Biochemist: The target is a YafQ family toxin from a type II toxin-antitoxin system in Verrucomicrobiota: MRRLVRTSQFKRDFKKRILIAADEVALADVLDRLVAGAPFEPRHRDHSVKGTRDRIRDCHVKSDLVLLYQIEGDIVILRRLGTHSDLFE

The starting binder is a nanobody, numbered sequentially along its chain: QVQLQESGGGLVQAGGSLRLSCAASGGTRYVSAMAWFRQAPGKAREFAAGITIGSGRTDYEDSVKGRFTISRDNAKNTMYLQMNSLKPEDTAVYYCAADSVGDDDEEIREEDMYYWGKGTQVTVSS

Where do they meet?

Structural biologist: On a largely helical face of the target, where F10, F14, L27 and L31 form a hydrophobic patch, with basic R6, K11 and K15 and acidic E24 and D32 around it. The binder's CDR3 covers the patch and the basic residues, while CDR1 reaches D32. Every structure and binding outcome here comes from computation, not measurement.

Biochemist: What happens with T to V at position 52 and V to Y at position 101 of the binder?

Structural biologist: The modelled interaction gets stronger, and this becomes the running best. Position 52, in CDR2, has no steady target contact either way. In CDR3, Y101 keeps valine's packing on the target's F10, F14 and L31, and reaches L27 in place of L78. An aromatic ring plausibly fills that patch more fully, though the replacements are not tested separately.

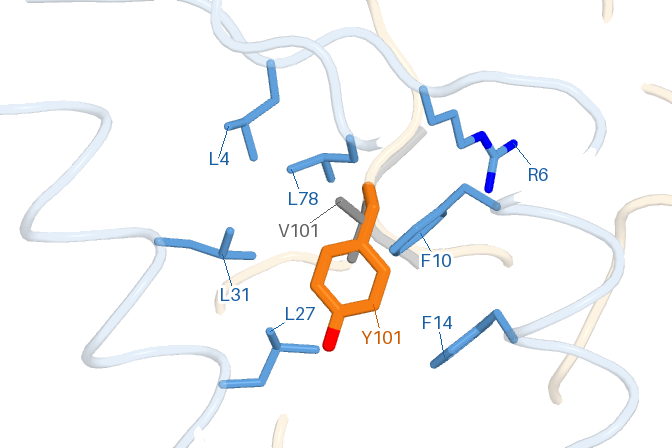
V to Y at position 101 near the target's F10, F14, L27 and L31, with the old side chain gray, the new one orange and target residues blue. These views use one predicted model apiece and draw its polar contacts as dashes; the discussion ignores those that don't recur across predictions.

Biochemist: From there, D to V at position 99 and Y to E at position 101?

Structural biologist: Binding is predicted to be far worse, and the complex cannot be modelled reliably. Valine cannot replace the salt bridge from D99 to the target's R6, and glutamate brings a charge to the hydrophobic patch. Either could be costly.

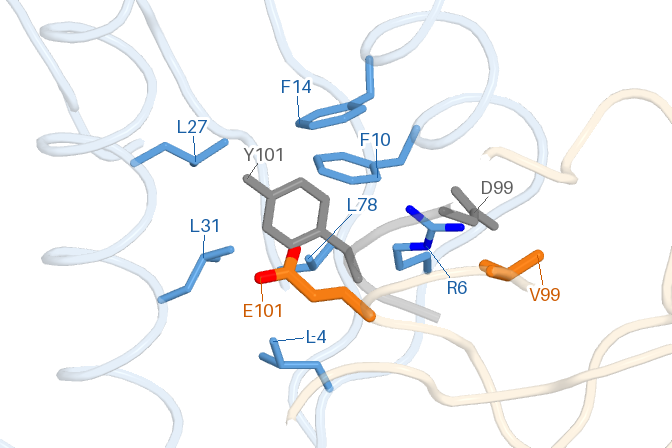
Y to E at position 101 and D to V at position 99, with the target's R6, F10, F14 and L31.

Biochemist: How about Y to D at position 114 and Y to W at position 115?

Structural biologist: That scores far below the running best, with no dependable placement of the binder. Y114 packed against the target's F14 and K15 and hydrogen-bonded to the R17 backbone, while Y115 bonded to E24. Aspartate lacks the ring and tryptophan the hydroxyl, so both roles may suffer.

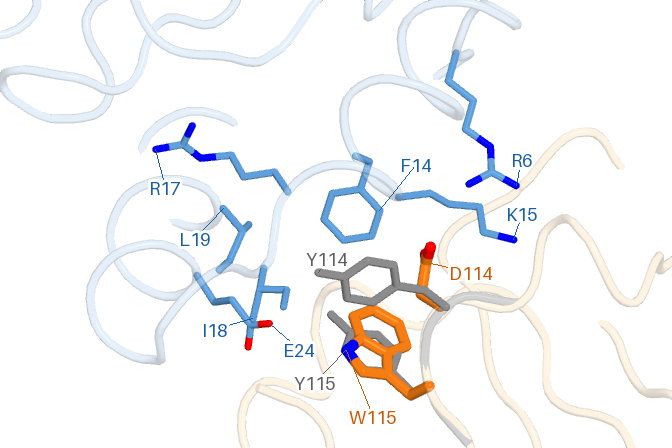
Y to D at position 114 and Y to W at position 115, laid onto the earlier pose beside the target's F14, K15, R17 and E24.

Biochemist: And D to V at position 103 with D to E at position 112?

Structural biologist: The pair is predicted to diminish binding sharply. Yet V103 rests on the target's V5 as aspartate did, and E112 retains the packing and salt bridge with K11. The binder's E106 stops packing on R6, but Y101 gains a backbone hydrogen bond there. The contacts don't explain so large a drop.

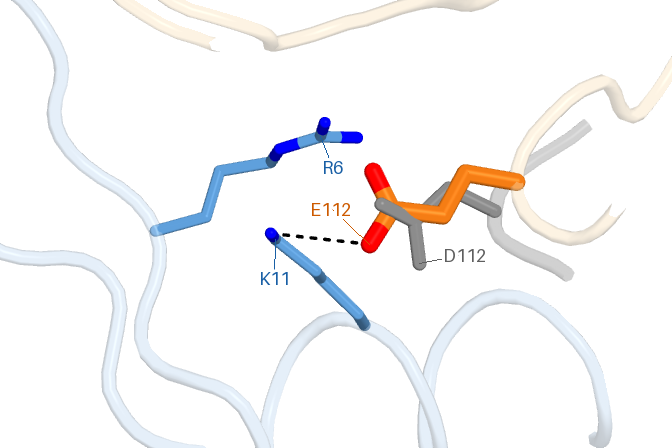
D to E at position 112, with the target's R6 and K11.

Biochemist: Suppose D to E at position 112 comes with D to N at position 103.

Structural biologist: This also scores below the running best, though less severely. N103 only grazes the target's R3, L4 and V5, while E112 still pairs with K11. Among other shifts, Y101 stops packing on F10, and R29 on D32. These two variants differ only at 103, so the predictions prefer asparagine to valine in this setting. The longer acid at 112 may be a shared handicap.

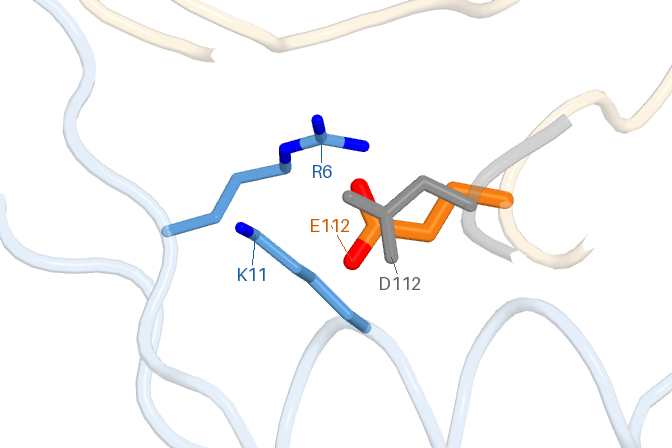
D to E at position 112, beside the target's K11 and R6.

Biochemist: What of D to A at position 103 and E to D at position 106?

Structural biologist: The modelled interaction gets weaker. A103 only brushes the target's L4 and V5, where aspartate packed on V5. D106 preserves the salt bridge to R6 but loses glutamate's packing against it, so side-chain length may matter alongside charge.

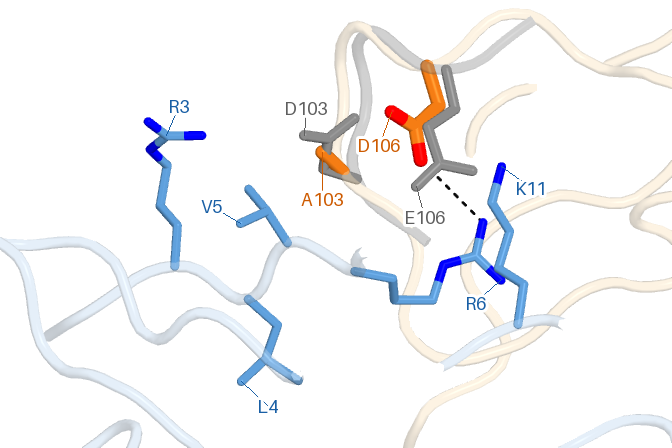
E to D at position 106 and D to A at position 103, near the target's L4, V5 and R6.

Biochemist: Next, Y to S at position 30, in CDR1, and Y to L at position 101?

Structural biologist: Predicted binding is much worse, and no trustworthy complex emerges. Y30 lay against the target's L4, A28 and L31 and hydrogen-bonded to both the side chain and backbone of D32. Serine has a hydroxyl but little of that reach or surface. Leucine keeps 101 hydrophobic, so I suspect position 30 more.

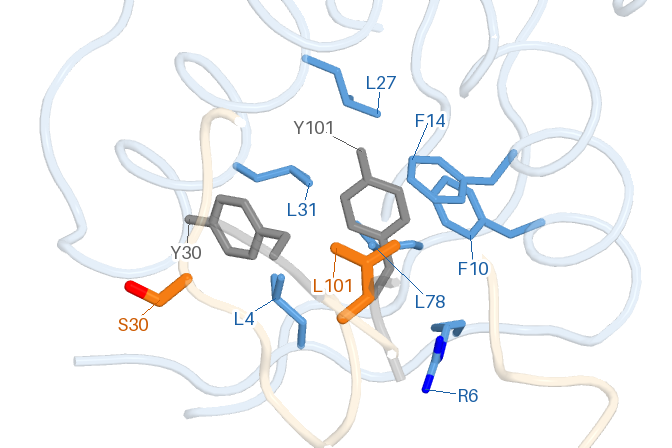
Y to L at position 101 and Y to S at position 30, with the target's L4, F10, F14 and L31.

Biochemist: What about S to V at position 100 and D to S at position 103?

Structural biologist: They are predicted to boost binding, and both carry forward into the new running best. V100 keeps the backbone hydrogen bond to the target's R6 and packs on F14, a contact serine had lost in the first variant. S103 merely skims L4 and V5. The binder's Q1 gains contacts with L19 and A21, while Y114 stops packing on K15. Extra nonpolar surface against F14 is a plausible reason, though neither replacement is isolated.

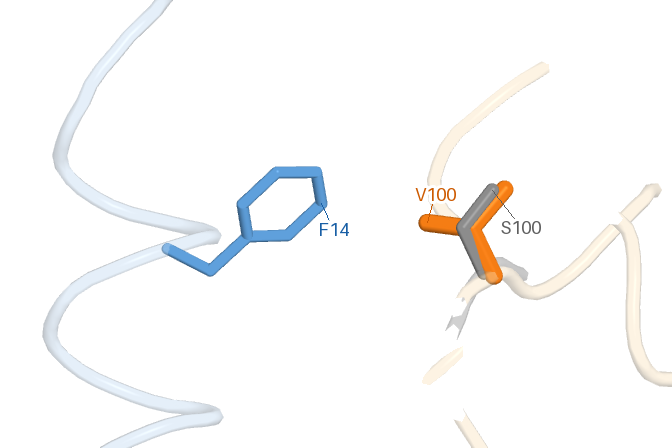
S to V at position 100, beside the target's F14.

Biochemist: On that design, V to A at position 100 and Y to N at position 101?

Structural biologist: The variant scores far lower, with its binding geometry uncertain. Alanine offers the target's F14 less surface than valine did, and asparagine is small and polar where tyrosine covered the patch. Together they probably remove much of the hydrophobic contact.

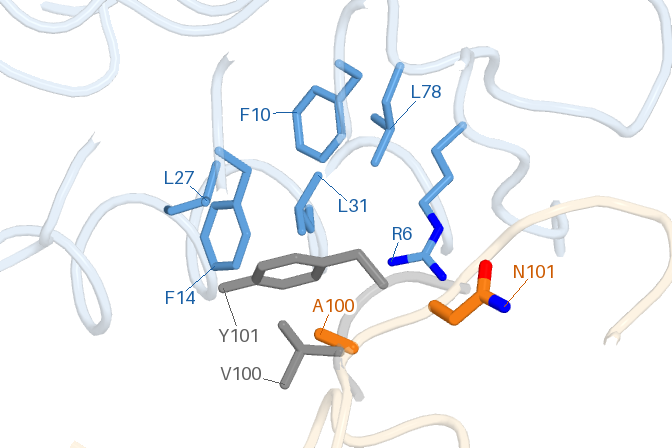
Y to N at position 101 and V to A at position 100, laid onto the earlier pose by the target's F10, F14 and L31.

Biochemist: And V to L at position 100 with Y to L at position 101?

Structural biologist: Predicted binding is about unchanged, so the running best stays. L100 holds valine's contacts with the target's R6 and F14. L101 packs on F10, F14 and L31, trading L27 for L78, and Y114 regains K15. So 101 need not be aromatic, at least beside L100, which adds to the suspicion on serine at 30 earlier.

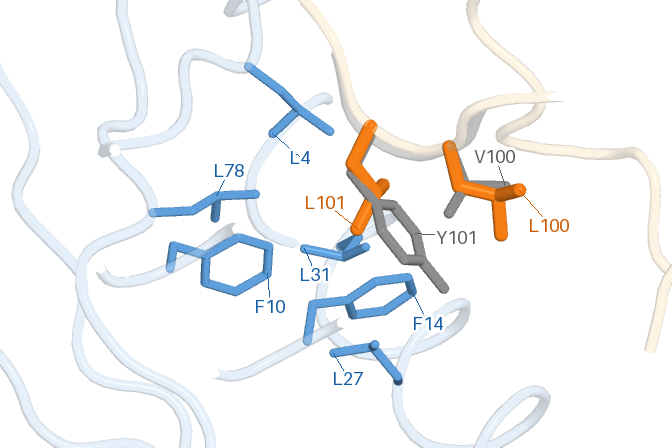
Y to L at position 101 and V to L at position 100, with the target's F10, F14, L31 and L78.

Biochemist: How do Y to I at position 101 and M to W at position 113 fare?

Structural biologist: The modelled interaction gets much weaker. I101 keeps the target's F14 and L31 but leaves F10 and L27 for L4 and R6. M113 only grazed K15, and W113 finds no steady partner. The binder's Q1 loses L19 and A21, and E111 loses its backbone bond to K15. The bulky tryptophan may be disturbing the loop.

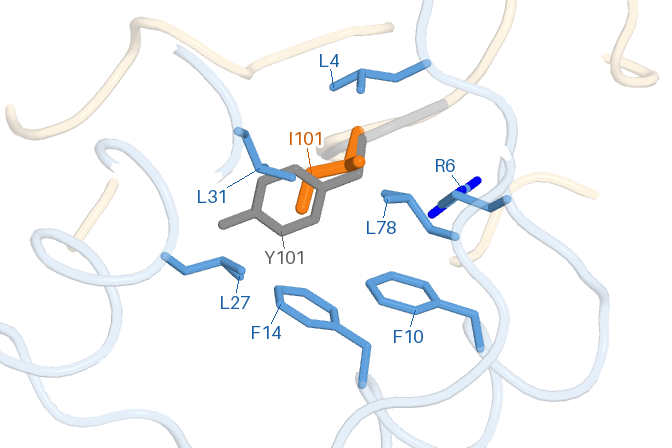
Y to I at position 101, among the target's L4, R6, F10, F14 and L31.

Biochemist: What if Y to I at position 101 is paired with Y to W at position 30?

Structural biologist: It is predicted to bind worse than the running best, though by less. Here I101 packs on the target's F10, F14 and L31, missing L27. W30 keeps tyrosine's packing and extends to D32 and V35, but the hydrogen bonds to D32 disappear. Added surface may not repay those bonds, although isoleucine could share the cost.

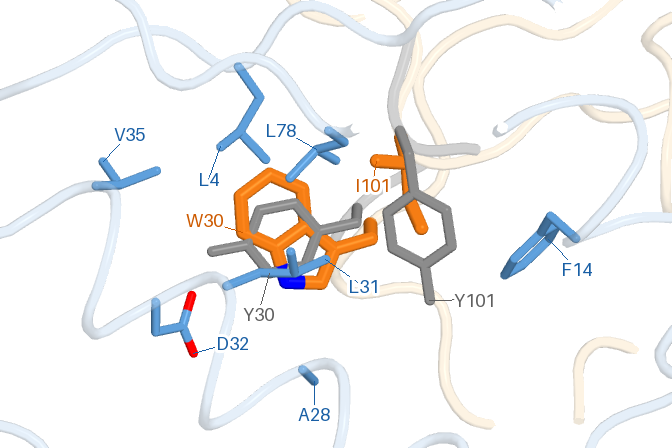
Y to I at position 101 and Y to W at position 30, with the target's F14, A28, L31, D32 and V35.

Biochemist: Then R to K at position 29 and Y to D at position 101?

Structural biologist: That scores far below the running best and gives no credible arrangement. Lysine retains the charge R29 used to pair with the target's D32. Aspartate in place of the ring on F10 and F14 seems the likelier problem, since burying a charge is expensive.

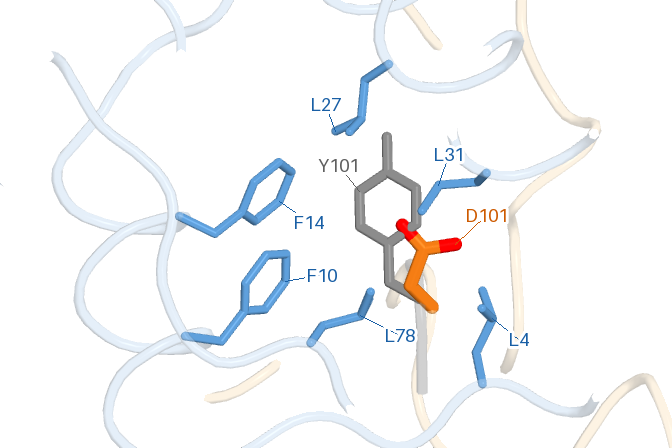
Y to D at position 101, laid onto the earlier pose near the target's F10, F14, L27 and L31.

Biochemist: And Y to D at position 101 with G to K at position 102?

Structural biologist: Again predicted binding is far worse, with the binder's placement unresolved. G102 lay lightly against the target's L4 and R6, so lysine could add crowding and charge repulsion. Still, every variant with an acid at 101 has fared similarly, whichever replacement accompanies it.

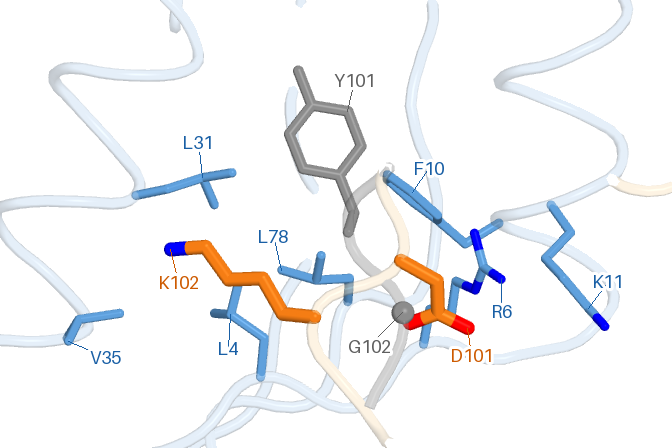
Y to D at position 101 and G to K at position 102, laid onto the earlier pose by the target's L4, R6, F10 and L31.

Biochemist: What comes of Y to M at position 101 and Y to F at position 114?

Structural biologist: They are predicted to diminish binding. M101 touches the same target residues as leucine did, with L78 instead of L27. F114 packs on F14 and K15 but loses the hydrogen bond to the R17 backbone, and Y115 loses its bond to E24. That suggests the hydroxyl at 114 is useful, though methionine may contribute to the decline.

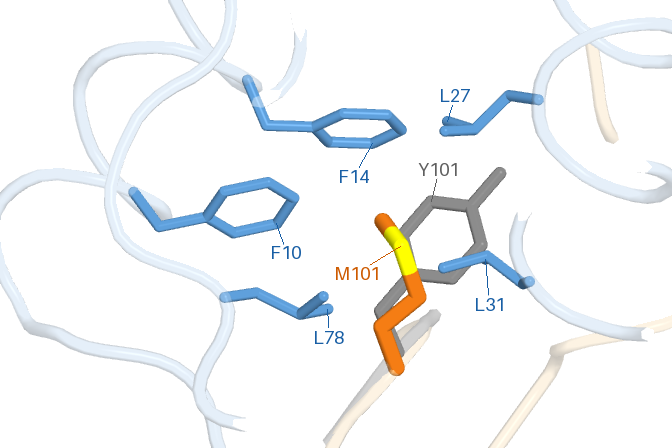
Y to M at position 101, with the target's F10, F14, L27, L31 and L78.

Biochemist: How about E to D at position 106 and M to D at position 113?

Structural biologist: The modelled interaction gets far weaker, and the predicted complex is unreliable. D106 could still pair with the target's R6 in an earlier variant, which points toward position 113. Methionine hardly met K15, so it may matter more for supporting the binder's loop.

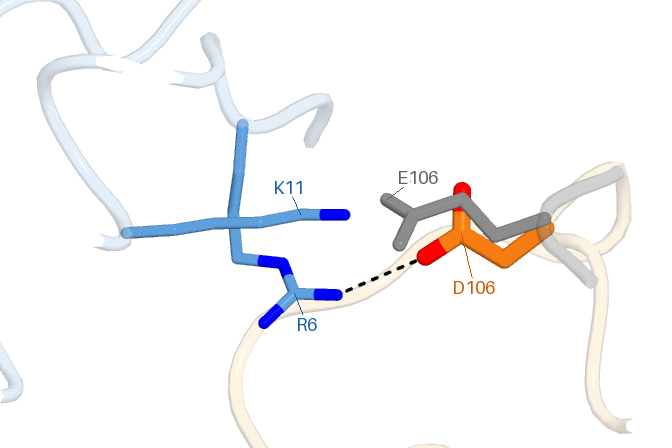
E to D at position 106, near the target's R6 and K11.

Biochemist: And R to H at position 29 with E to Q at position 106?

Structural biologist: This scores below the running best. H29 makes a hydrogen bond to the target's D32 in place of arginine's salt bridge and packing, and neutral Q106 only brushes R6. The binder's R109 also comes near the like-charged K11, and Y101 loses F10. Poorer charge matching is a reasonable explanation.

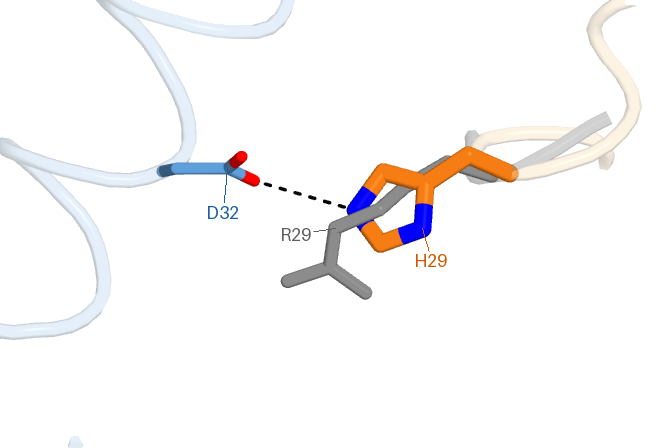
R to H at position 29, beside the target's D32.

Biochemist: Which design is best overall?

Structural biologist: The one combining T to V at position 52, S to V at position 100, V to Y at position 101 and D to S at position 103. It is predicted to bind far better than the start, and its interface is modelled with confidence.

Its sequence is: QVQLQESGGGLVQAGGSLRLSCAASGGTRYVSAMAWFRQAPGKAREFAAGIVIGSGRTDYEDSVKGRFTISRDNAKNTMYLQMNSLKPEDTAVYYCAADVYGSDDEEIREEDMYYWGKGTQVTVSS

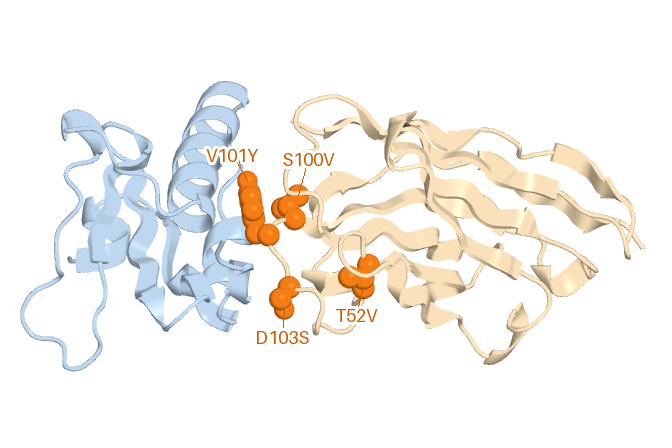
The whole final complex, with the target pale blue, the binder pale orange and side chains that differ from the start as orange spheres.

Biochemist: So what does this target want from a binder?

Structural biologist: The predictions favor hydrophobic side chains at binder positions 100 and 101, against the target's F14 and the patch it forms with F10, L27 and L31. Valine with tyrosine serves, and paired leucines do about as well. They also favor tyrosines at 30, 114 and 115, hydrogen-bonding to D32, the R17 backbone and E24, with the first two providing packing too. Around these, they favor matched charges: D99 and E106 for R6, D112 for K11, and R29 for D32.

They disfavor acidic or small polar residues at 101, losing those tyrosine hydroxyls, shortening or neutralizing E106, lengthening D112, and tryptophan or aspartate at 113. Since the replacements all come in pairs, each single-position preference remains an inference.